# Mutating an antibody Fv against a DUF4926 protein

The target is a DUF4926 domain-containing protein from Pseudomonadota: MALKFVVCVQKEGLGDFDGDDLTIGRLYEIVEEDAGHGMARVIDDSGEDFLYPTTCFEAVSVSEPTAHRLHEMLALAA

The starting Fv is: VH: QVQLVQSGAEVKKPGASVKVSCKAFGYNFLKYLTHWVRQAPGQGLEWVGWIDPAYGLTNYAQKFQGRVTMTRDTSISTAYMELSRLRSDDTAVYYCARLFDEKEKNSIWGQGTMVTVSS VL: DIQMTQSPSSVSASVGDRVTIACRASESVDSFLNWYQQRPGKAPQLLIYAASNLQSGVPSRFSGSGSGTDFTLTINSLQPEDFATYYCQQDYYTETTFGGGTKLEIK

Predicted starting complex, target first:
Amino acid sequence: MALKFVVCVQKEGLGDFDGDDLTIGRLYEIVEEDAGHGMARVIDDSGEDFLYPTTCFEAVSVSEPTAHRLHEMLALAA
Amino acid sequence: QVQLVQSGAEVKKPGASVKVSCKAFGYNFLKYLTHWVRQAPGQGLEWVGWIDPAYGLTNYAQKFQGRVTMTRDTSISTAYMELSRLRSDDTAVYYCARLFDEKEKNSIWGQGTMVTVSS
Amino acid sequence: DIQMTQSPSSVSASVGDRVTIACRASESVDSFLNWYQQRPGKAPQLLIYAASNLQSGVPSRFSGSGSGTDFTLTINSLQPEDFATYYCQQDYYTETTFGGGTKLEIK
């Protein structure tokens, strides 16, 4: 399973959003690109995975070595 | 163990409202959509809507738009569905469910709540 | 709104028969198509997910196929415990949709 990442580009359309767990401009690891219902499963700022509308994100292409480095860096930051 | 437990049966008159609760056990309620699906006696499954409990984001079937409200109380891992201006054809068993989820590769359904609307 | 059309609405068959149930979506749902089994008086249970994957514990006589708009559920050697109603369900779009159901009666 290839590691994949997205950047949060907007938070419009979230319900009772408080803004603490998703930051515009920040990189996130994606668990499921297409979780159905127009949703993606993303490891957010809490370090846990949650469902978010796919419209919040843009995909980011990184090399395989960079993907593994980012995975480790984000896990340590959590 | 993972389960969804719903409130008890309701008998209502036309024009009233009903609020059904659905409490999640054994999994993180915030990580998954909670769906509401109803089934009239002898009929098929009919989707009512879903709620994303982390953000309170909802989506309702067009048929129920304007009559249904889905909410949640995250502190007790409980989802609610309220249906207003009831009529006799709203008589059904109402299920809450975590439908198919790719992460878990399963589905979880509540036991169902019979709502009877009669004059 | 996306519509899910199941056929047939009911079928009567003998133990050991092969039964095929069709589900057609009004628009493509890719492979985001699930099948549920509902026994009388019980909540539905997931049978097949993502068009063709068997839920854990589901007998291998069940299979699913299709993508896009046309899907099938097949039972290859009907058993008495397969008496139930079967529903397809799409989870590709923001809303979800169940098919009308297929009641399977075993003679």

HC and LC mark the antibody's heavy and light chains, each numbered sequentially. Residues without a chain label belong to the target.

At the site, CDR-H1 lies against target strands carrying Arg41, Glu48, Asp49, Phe50 and Leu51. CDR-H2 meets a hydrophobic patch of Leu14, Phe17, Tyr52 and Pro53, while both chains gather around the loop residue His37. Every structure and binding outcome here is computed by a prediction model, not measured.

## Mutant 1

HC Leu30 to Lys changes a residue that grazes Phe50, and LC Tyr92 to Lys changes one with a backbone hydrogen bond to His37. The mutant is predicted to bind more tightly and becomes the running best. Both contacts persist and LC Thr94 loses its bond to His37, so the contacts do not explain the gain.

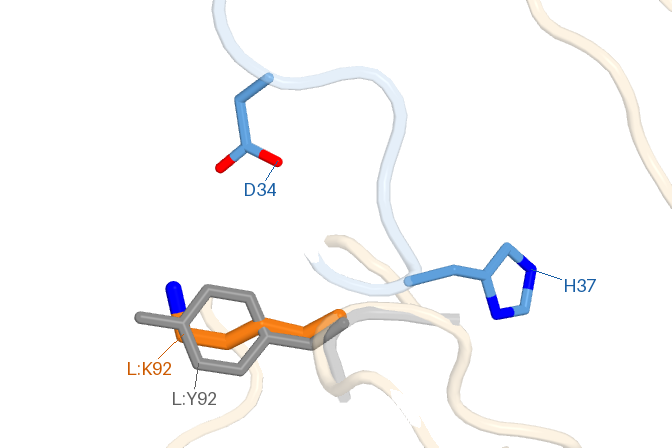
LC Tyr92 to Lys, with the old side chain gray, the new one orange, and the target's Asp34 and His37 blue. Each close-up shows one of several predicted models, with close polar atoms joined by dashes; the description keeps to bonds found in a majority of the models.

## Mutant 2

LC Thr94 to Leu alters a residue in light contact with His37 and Gly38. Predicted binding is weaker. Leucine gains no contact, so its extra bulk may simply fit the loop less well.

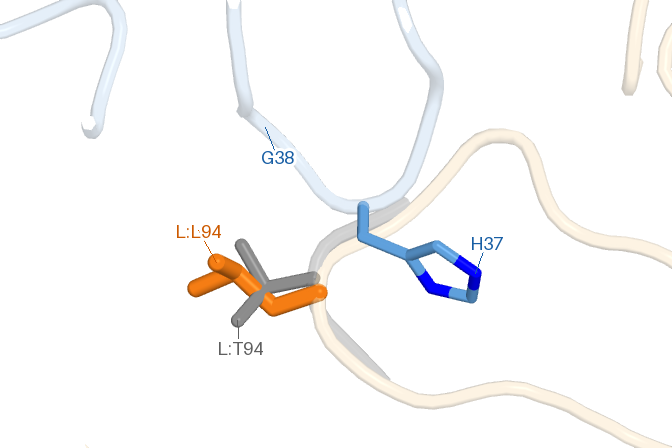
LC Thr94 to Leu beside His37 and Gly38.

## Mutant 3

HC Tyr55 to Ile replaces a residue that rests against Leu14, Phe17 and Tyr52 and hydrogen-bonds to Tyr52 and the Asp16 backbone. This is a better predicted binder and is carried forward. Isoleucine stays against Phe17 and Tyr52, and its backbone now bonds to Phe17 as well as Asp16. HC Ala54 meets Phe50, HC Lys31 bonds to the Asp49 backbone, and LC Thr94 regains its His37 bond. A compact, branched side chain probably lets the loop settle closer.

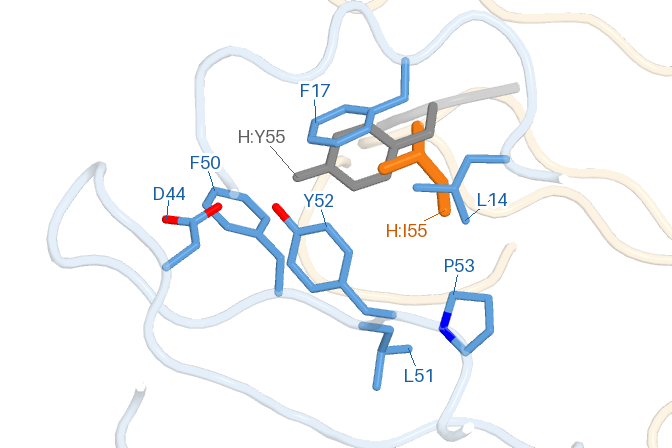
HC Tyr55 to Ile among Leu14, Phe17 and Tyr52.

## Mutant 4

HC Tyr32 to Phe, HC Asp52 to Thr and LC Asp91 to Ser alter residues touching Arg41, Met39 and His37, respectively. The mutant scores about level with the running best, which stays. Both HC contacts loosen, while serine keeps the packing and backbone bond at His37. HC Lys103 is no longer near the like-charged Arg41, so small losses and gains may cancel.

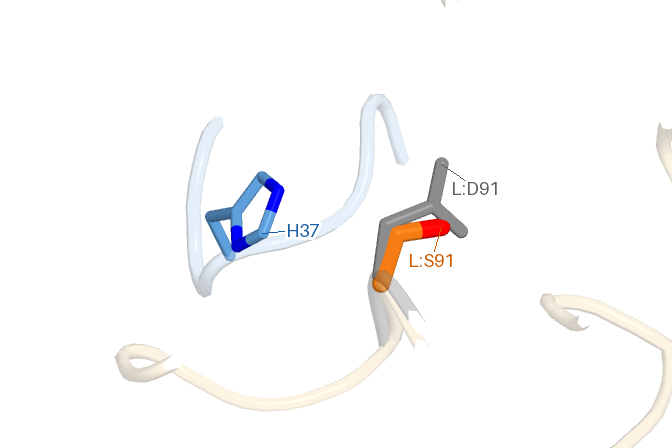
LC Asp91 to Ser beside His37.

## Mutant 5

HC Lys31 to Glu reverses a charge paired with Glu48 and Asp49, and HC Ile55 to Tyr restores the ring beside Phe17 and Tyr52. Predicted binding is far weaker. The antibody cannot be placed reliably. Repulsion between acids is a plausible cause, although the tyrosine probably contributes.

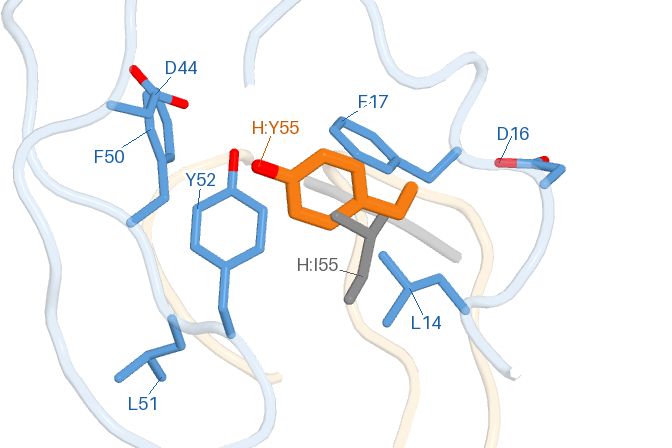
HC Ile55 to Tyr, laid onto the earlier design's pose, near Phe17 and Tyr52.

## Mutant 6

HC Leu57 to Asn replaces a side chain lying on Pro53, and LC Tyr93 to Asn alters a residue whose backbone bonds to His37. The pair scores far below the running best. HC Asn57 shifts to Leu14 and the backbones of Gly13 and Gly15, while LC Asn93 still bonds to His37. New hydrogen bonds may not repay the lost hydrophobic surface, but neither mutation is tested alone.

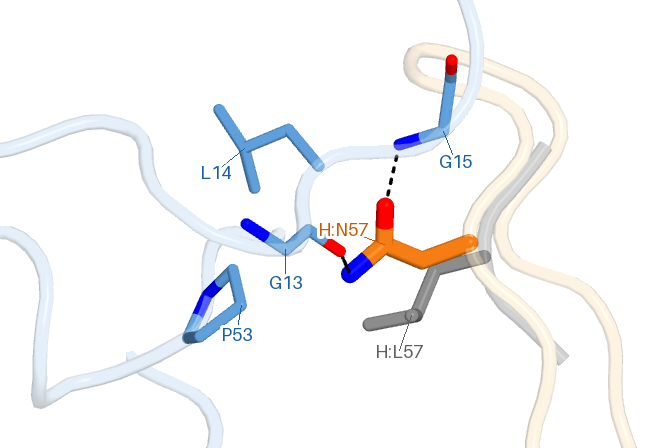
HC Leu57 to Asn with Gly13, Leu14, Gly15 and Pro53.

## Mutant 7

HC Leu33 to Val shortens a side chain touching His37 and Leu51, and HC Leu57 to Val shortens one touching Pro53. HC Asp101 to Leu removes an acid paired with Arg41 but close to Glu32. The mutant is expected to be a much weaker binder. No dependable bound structure emerges, so blaming lost packing or charge pairing is conjecture.

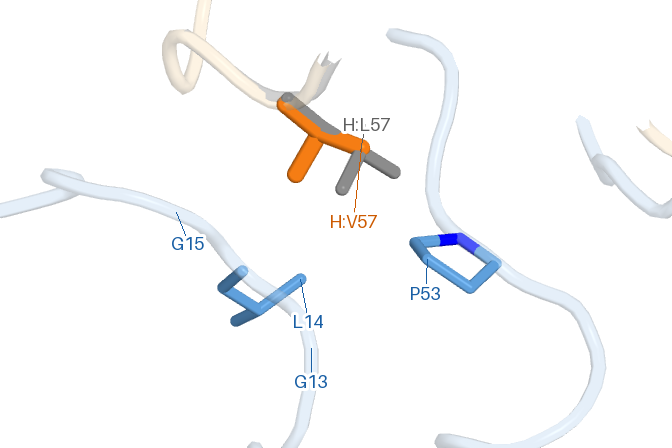
HC Leu57 to Val near Leu14 and Pro53.

## Mutant 8

LC Thr94 to Val swaps a hydroxyl for a methyl on a residue whose backbone bonds to His37. Predicted binding is essentially unchanged, and threonine stays. Valine trades the bond for packing against His37, and its threonine-like shape may explain why it is tolerated better than leucine.

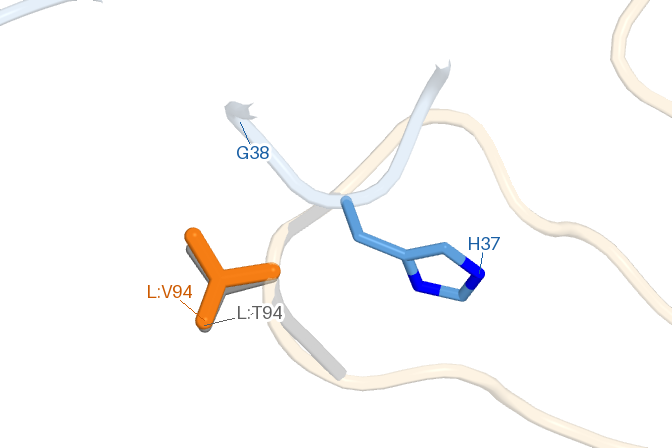
LC Thr94 to Val beside His37 and Gly38.

## Mutant 9

HC Ile55 to Ser puts a small polar residue where isoleucine covers Phe17 and Tyr52. The mutant is predicted to bind far more weakly. Serine still touches Phe17 but loses the backbone bond to it, along with the Tyr52 contact. The patch probably needs more nonpolar bulk.

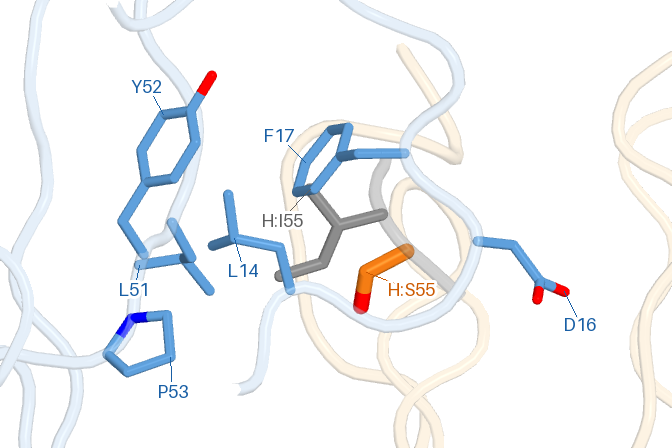
HC Ile55 to Ser with Asp16, Phe17 and Tyr52.

## Mutant 10

HC Ile55 to Met offers the same aromatic pair a longer, flexible side chain. It scores below the running best. Methionine reaches Leu14 and Pro53 too, yet the Phe17 backbone bond goes, and HC Lys30 and HC Ala54 leave Phe50. Shape seems to matter as well as hydrophobicity.

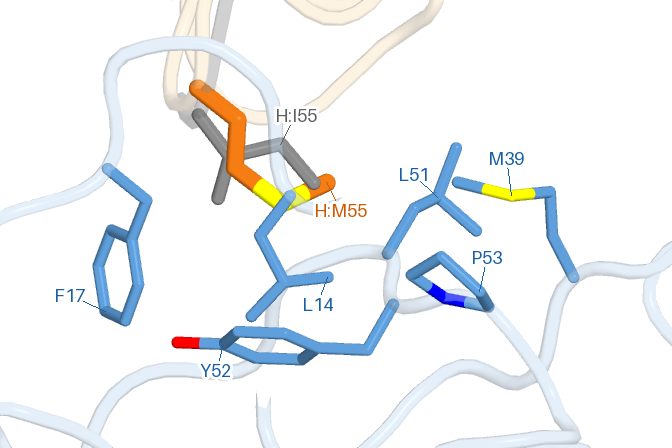
HC Ile55 to Met among Leu14, Phe17, Tyr52 and Pro53.

## Mutant 11

HC Asp52 to Asn changes a neighbor of Met39, HC Leu99 to Glu a residue with no stable target contact, and LC Phe32 to Lys a ring lying on Asp34 and Gly36. Predicted binding is stronger, and all three join the running best. HC Asn52 hydrogen-bonds to the Leu51 backbone, HC Glu99 bonds to His37, and LC Lys32 forms a salt bridge with Asp34. Together these polar matches appear to outweigh the loss of the bridge between HC Asp101 and Arg41.

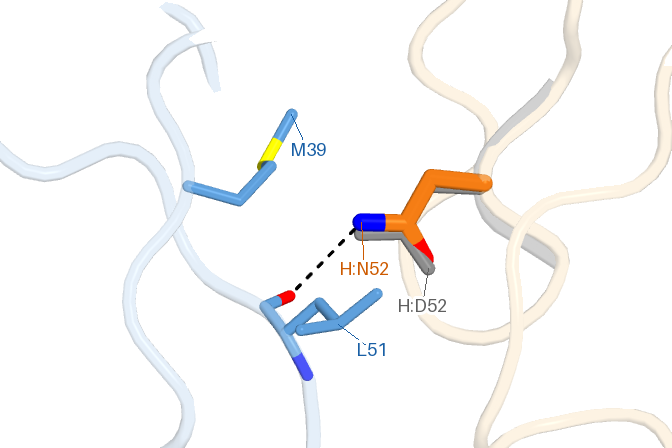
HC Asp52 to Asn beside Met39 and Leu51.

## Mutant 12

HC Lys30 to Tyr, HC Ile55 to Trp and HC Gly56 to His add rings at positions that respectively touch Phe50, cover the hydrophobic patch, and brush Gly15 and Asp16. The result is a much poorer predicted binder. Tyrosine keeps Phe50, tryptophan spreads over the patch and histidine bonds to Asp16, but the Phe17 backbone bond disappears. The added bulk may unseat CDR-H2.

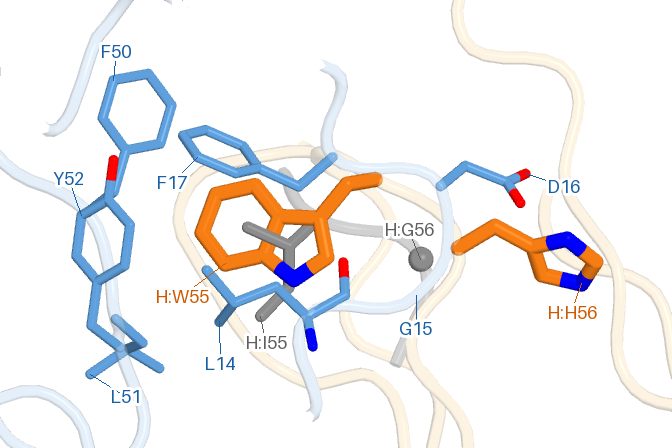
HC Ile55 to Trp and HC Gly56 to His near Asp16, Phe17 and Tyr52.

## Mutant 13

HC Ile55 to Tyr, on the hydrophobic patch, accompanies LC Thr94 to Val, at a backbone bond to His37. The mutant is predicted to bind more weakly. Valine keeps that bond, whereas tyrosine loses Leu14, Pro53 and the Phe17 backbone bond. Since valine alone is neutral in mutant 8, tyrosine is the likelier cause.

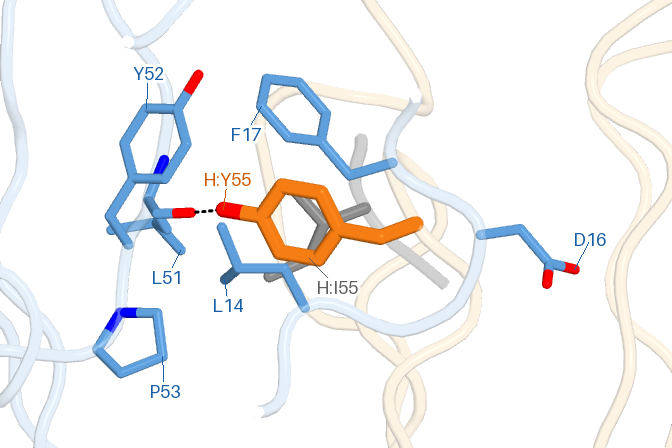
HC Ile55 to Tyr with Leu14, Phe17, Tyr52 and Pro53.

## Mutant 14

HC Leu33 to Glu introduces a charge where leucine sits against His37 and Leu51. It scores below the running best. Glutamate keeps His37 but loses Leu51, suggesting that a carboxylate is ill suited to this partly nonpolar spot.

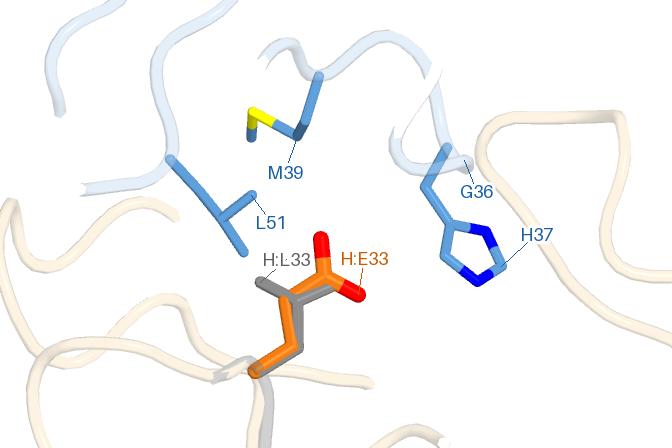
HC Leu33 to Glu beside His37 and Leu51.

## Mutant 15

HC Lys31 to Asn removes the side chain that engages Glu48, Asp49 and Phe50, while LC Tyr93 to Gln alters a residue bonded to His37. This is expected to be a weaker binder. Their backbone bonds to Arg41 and His37 survive, but the salt bridges and Phe50 packing vanish, which likely accounts for the decline.

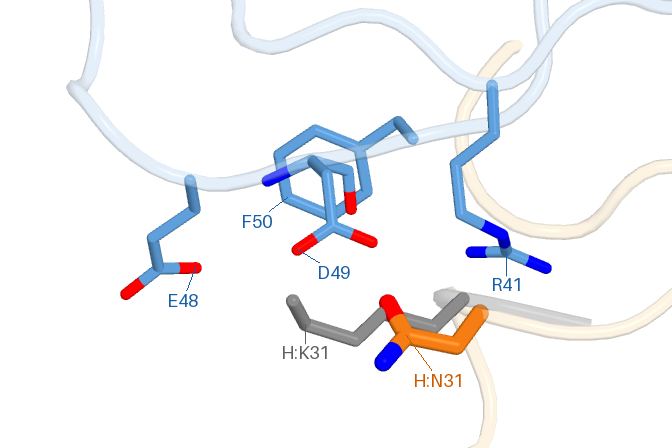
HC Lys31 to Asn with Arg41, Glu48, Asp49 and Phe50.

## Mutant 16

HC Ile55 to Tyr, LC Lys32 to Phe and LC Thr94 to Glu change the partners of the hydrophobic patch, Asp34 and His37, respectively. Predicted binding is weaker. Glutamate keeps the His37 bond and tyrosine bonds to Tyr52, but the backbone bonds to Asp16 and Phe17 go, as does the Asp34 salt bridge. Either loss could matter.

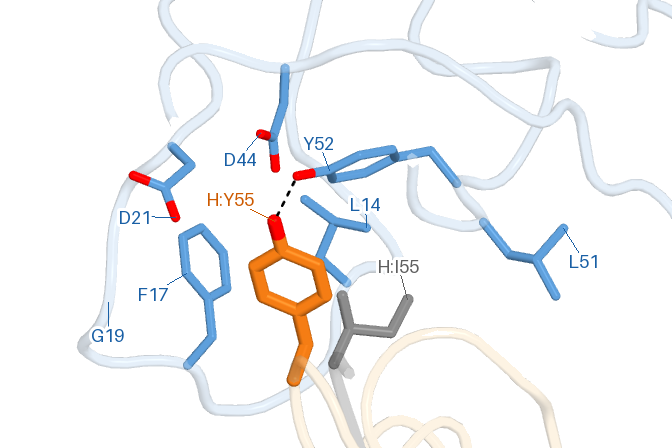
HC Ile55 to Tyr near Leu14, Phe17 and Tyr52.

## Mutant 17

HC Lys31 to Asp replaces the partner of Glu48 and Asp49, HC Ile55 to Asp the residue covering the hydrophobic patch, and LC Lys32 to Ser the partner of Asp34. The mutant scores far below the running best. Its placement is too uncertain to read contacts from, but adding acids opposite acidic and nonpolar surfaces is probably costly.

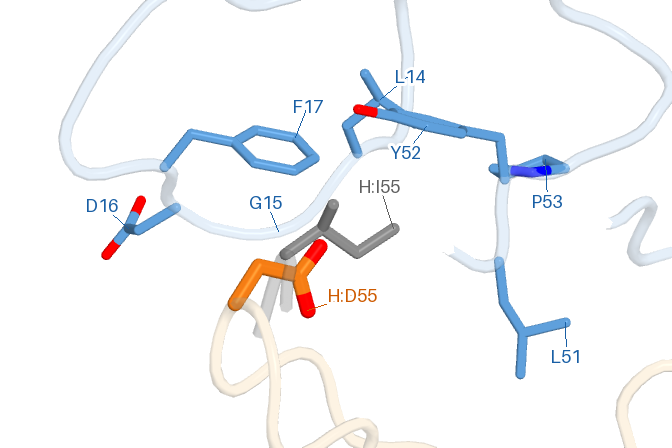
HC Ile55 to Asp with Leu14, Asp16, Phe17 and Tyr52.

## The final design and what the target wants

Mutant 11 is the overall best and is predicted to bind far more tightly than the start, with a confidently modelled interface. It carries HC Lys30, HC Asn52, HC Ile55, HC Glu99, LC Lys32 and LC Lys92.

Its sequence is: VH: QVQLVQSGAEVKKPGASVKVSCKAFGYNFKKYLTHWVRQAPGQGLEWVGWINPAIGLTNYAQKFQGRVTMTRDTSISTAYMELSRLRSDDTAVYYCAREFDEKEKNSIWGQGTMVTVSS VL: DIQMTQSPSSVSASVGDRVTIACRASESVDSKLNWYQQRPGKAPQLLIYAASNLQSGVPSRFSGSGSGTDFTLTINSLQPEDFATYYCQQDKYTETTFGGGTKLEIK

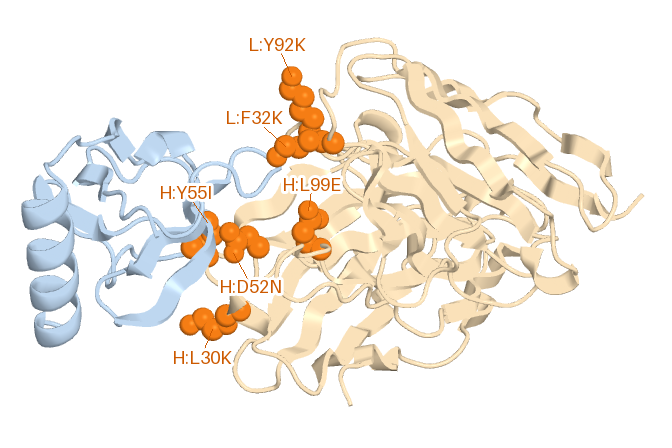
The final complex, with the target pale blue, the antibody pale orange and the mutated side chains as orange spheres.

The predictions favor a compact, branched hydrophobic residue at HC position 55, covering Leu14, Phe17, Tyr52 and Pro53 while its backbone bonds to Asp16 and Phe17. Isoleucine scores above tyrosine, methionine and serine in direct comparisons. Leucine is favored at HC position 33 and, on evidence from combined mutations only, at HC position 57.

Around this core, the favored design meets the target's acids with positive charges: HC Lys31 at Glu48 and Asp49, LC Lys32 at Asp34, and the unvaried HC Arg72 at Asp16. HC Asn52 and HC Glu99 supply hydrogen bonds to Leu51 and His37, though their separate worth is unknown. CDR-L3 holds His37 largely through its backbone and tolerates some substitutions.

The predictions argue against acids or loss of charge at HC position 31, polar replacements for the hydrophobic contacts, and extra bulk in CDR-H2 or at LC position 94.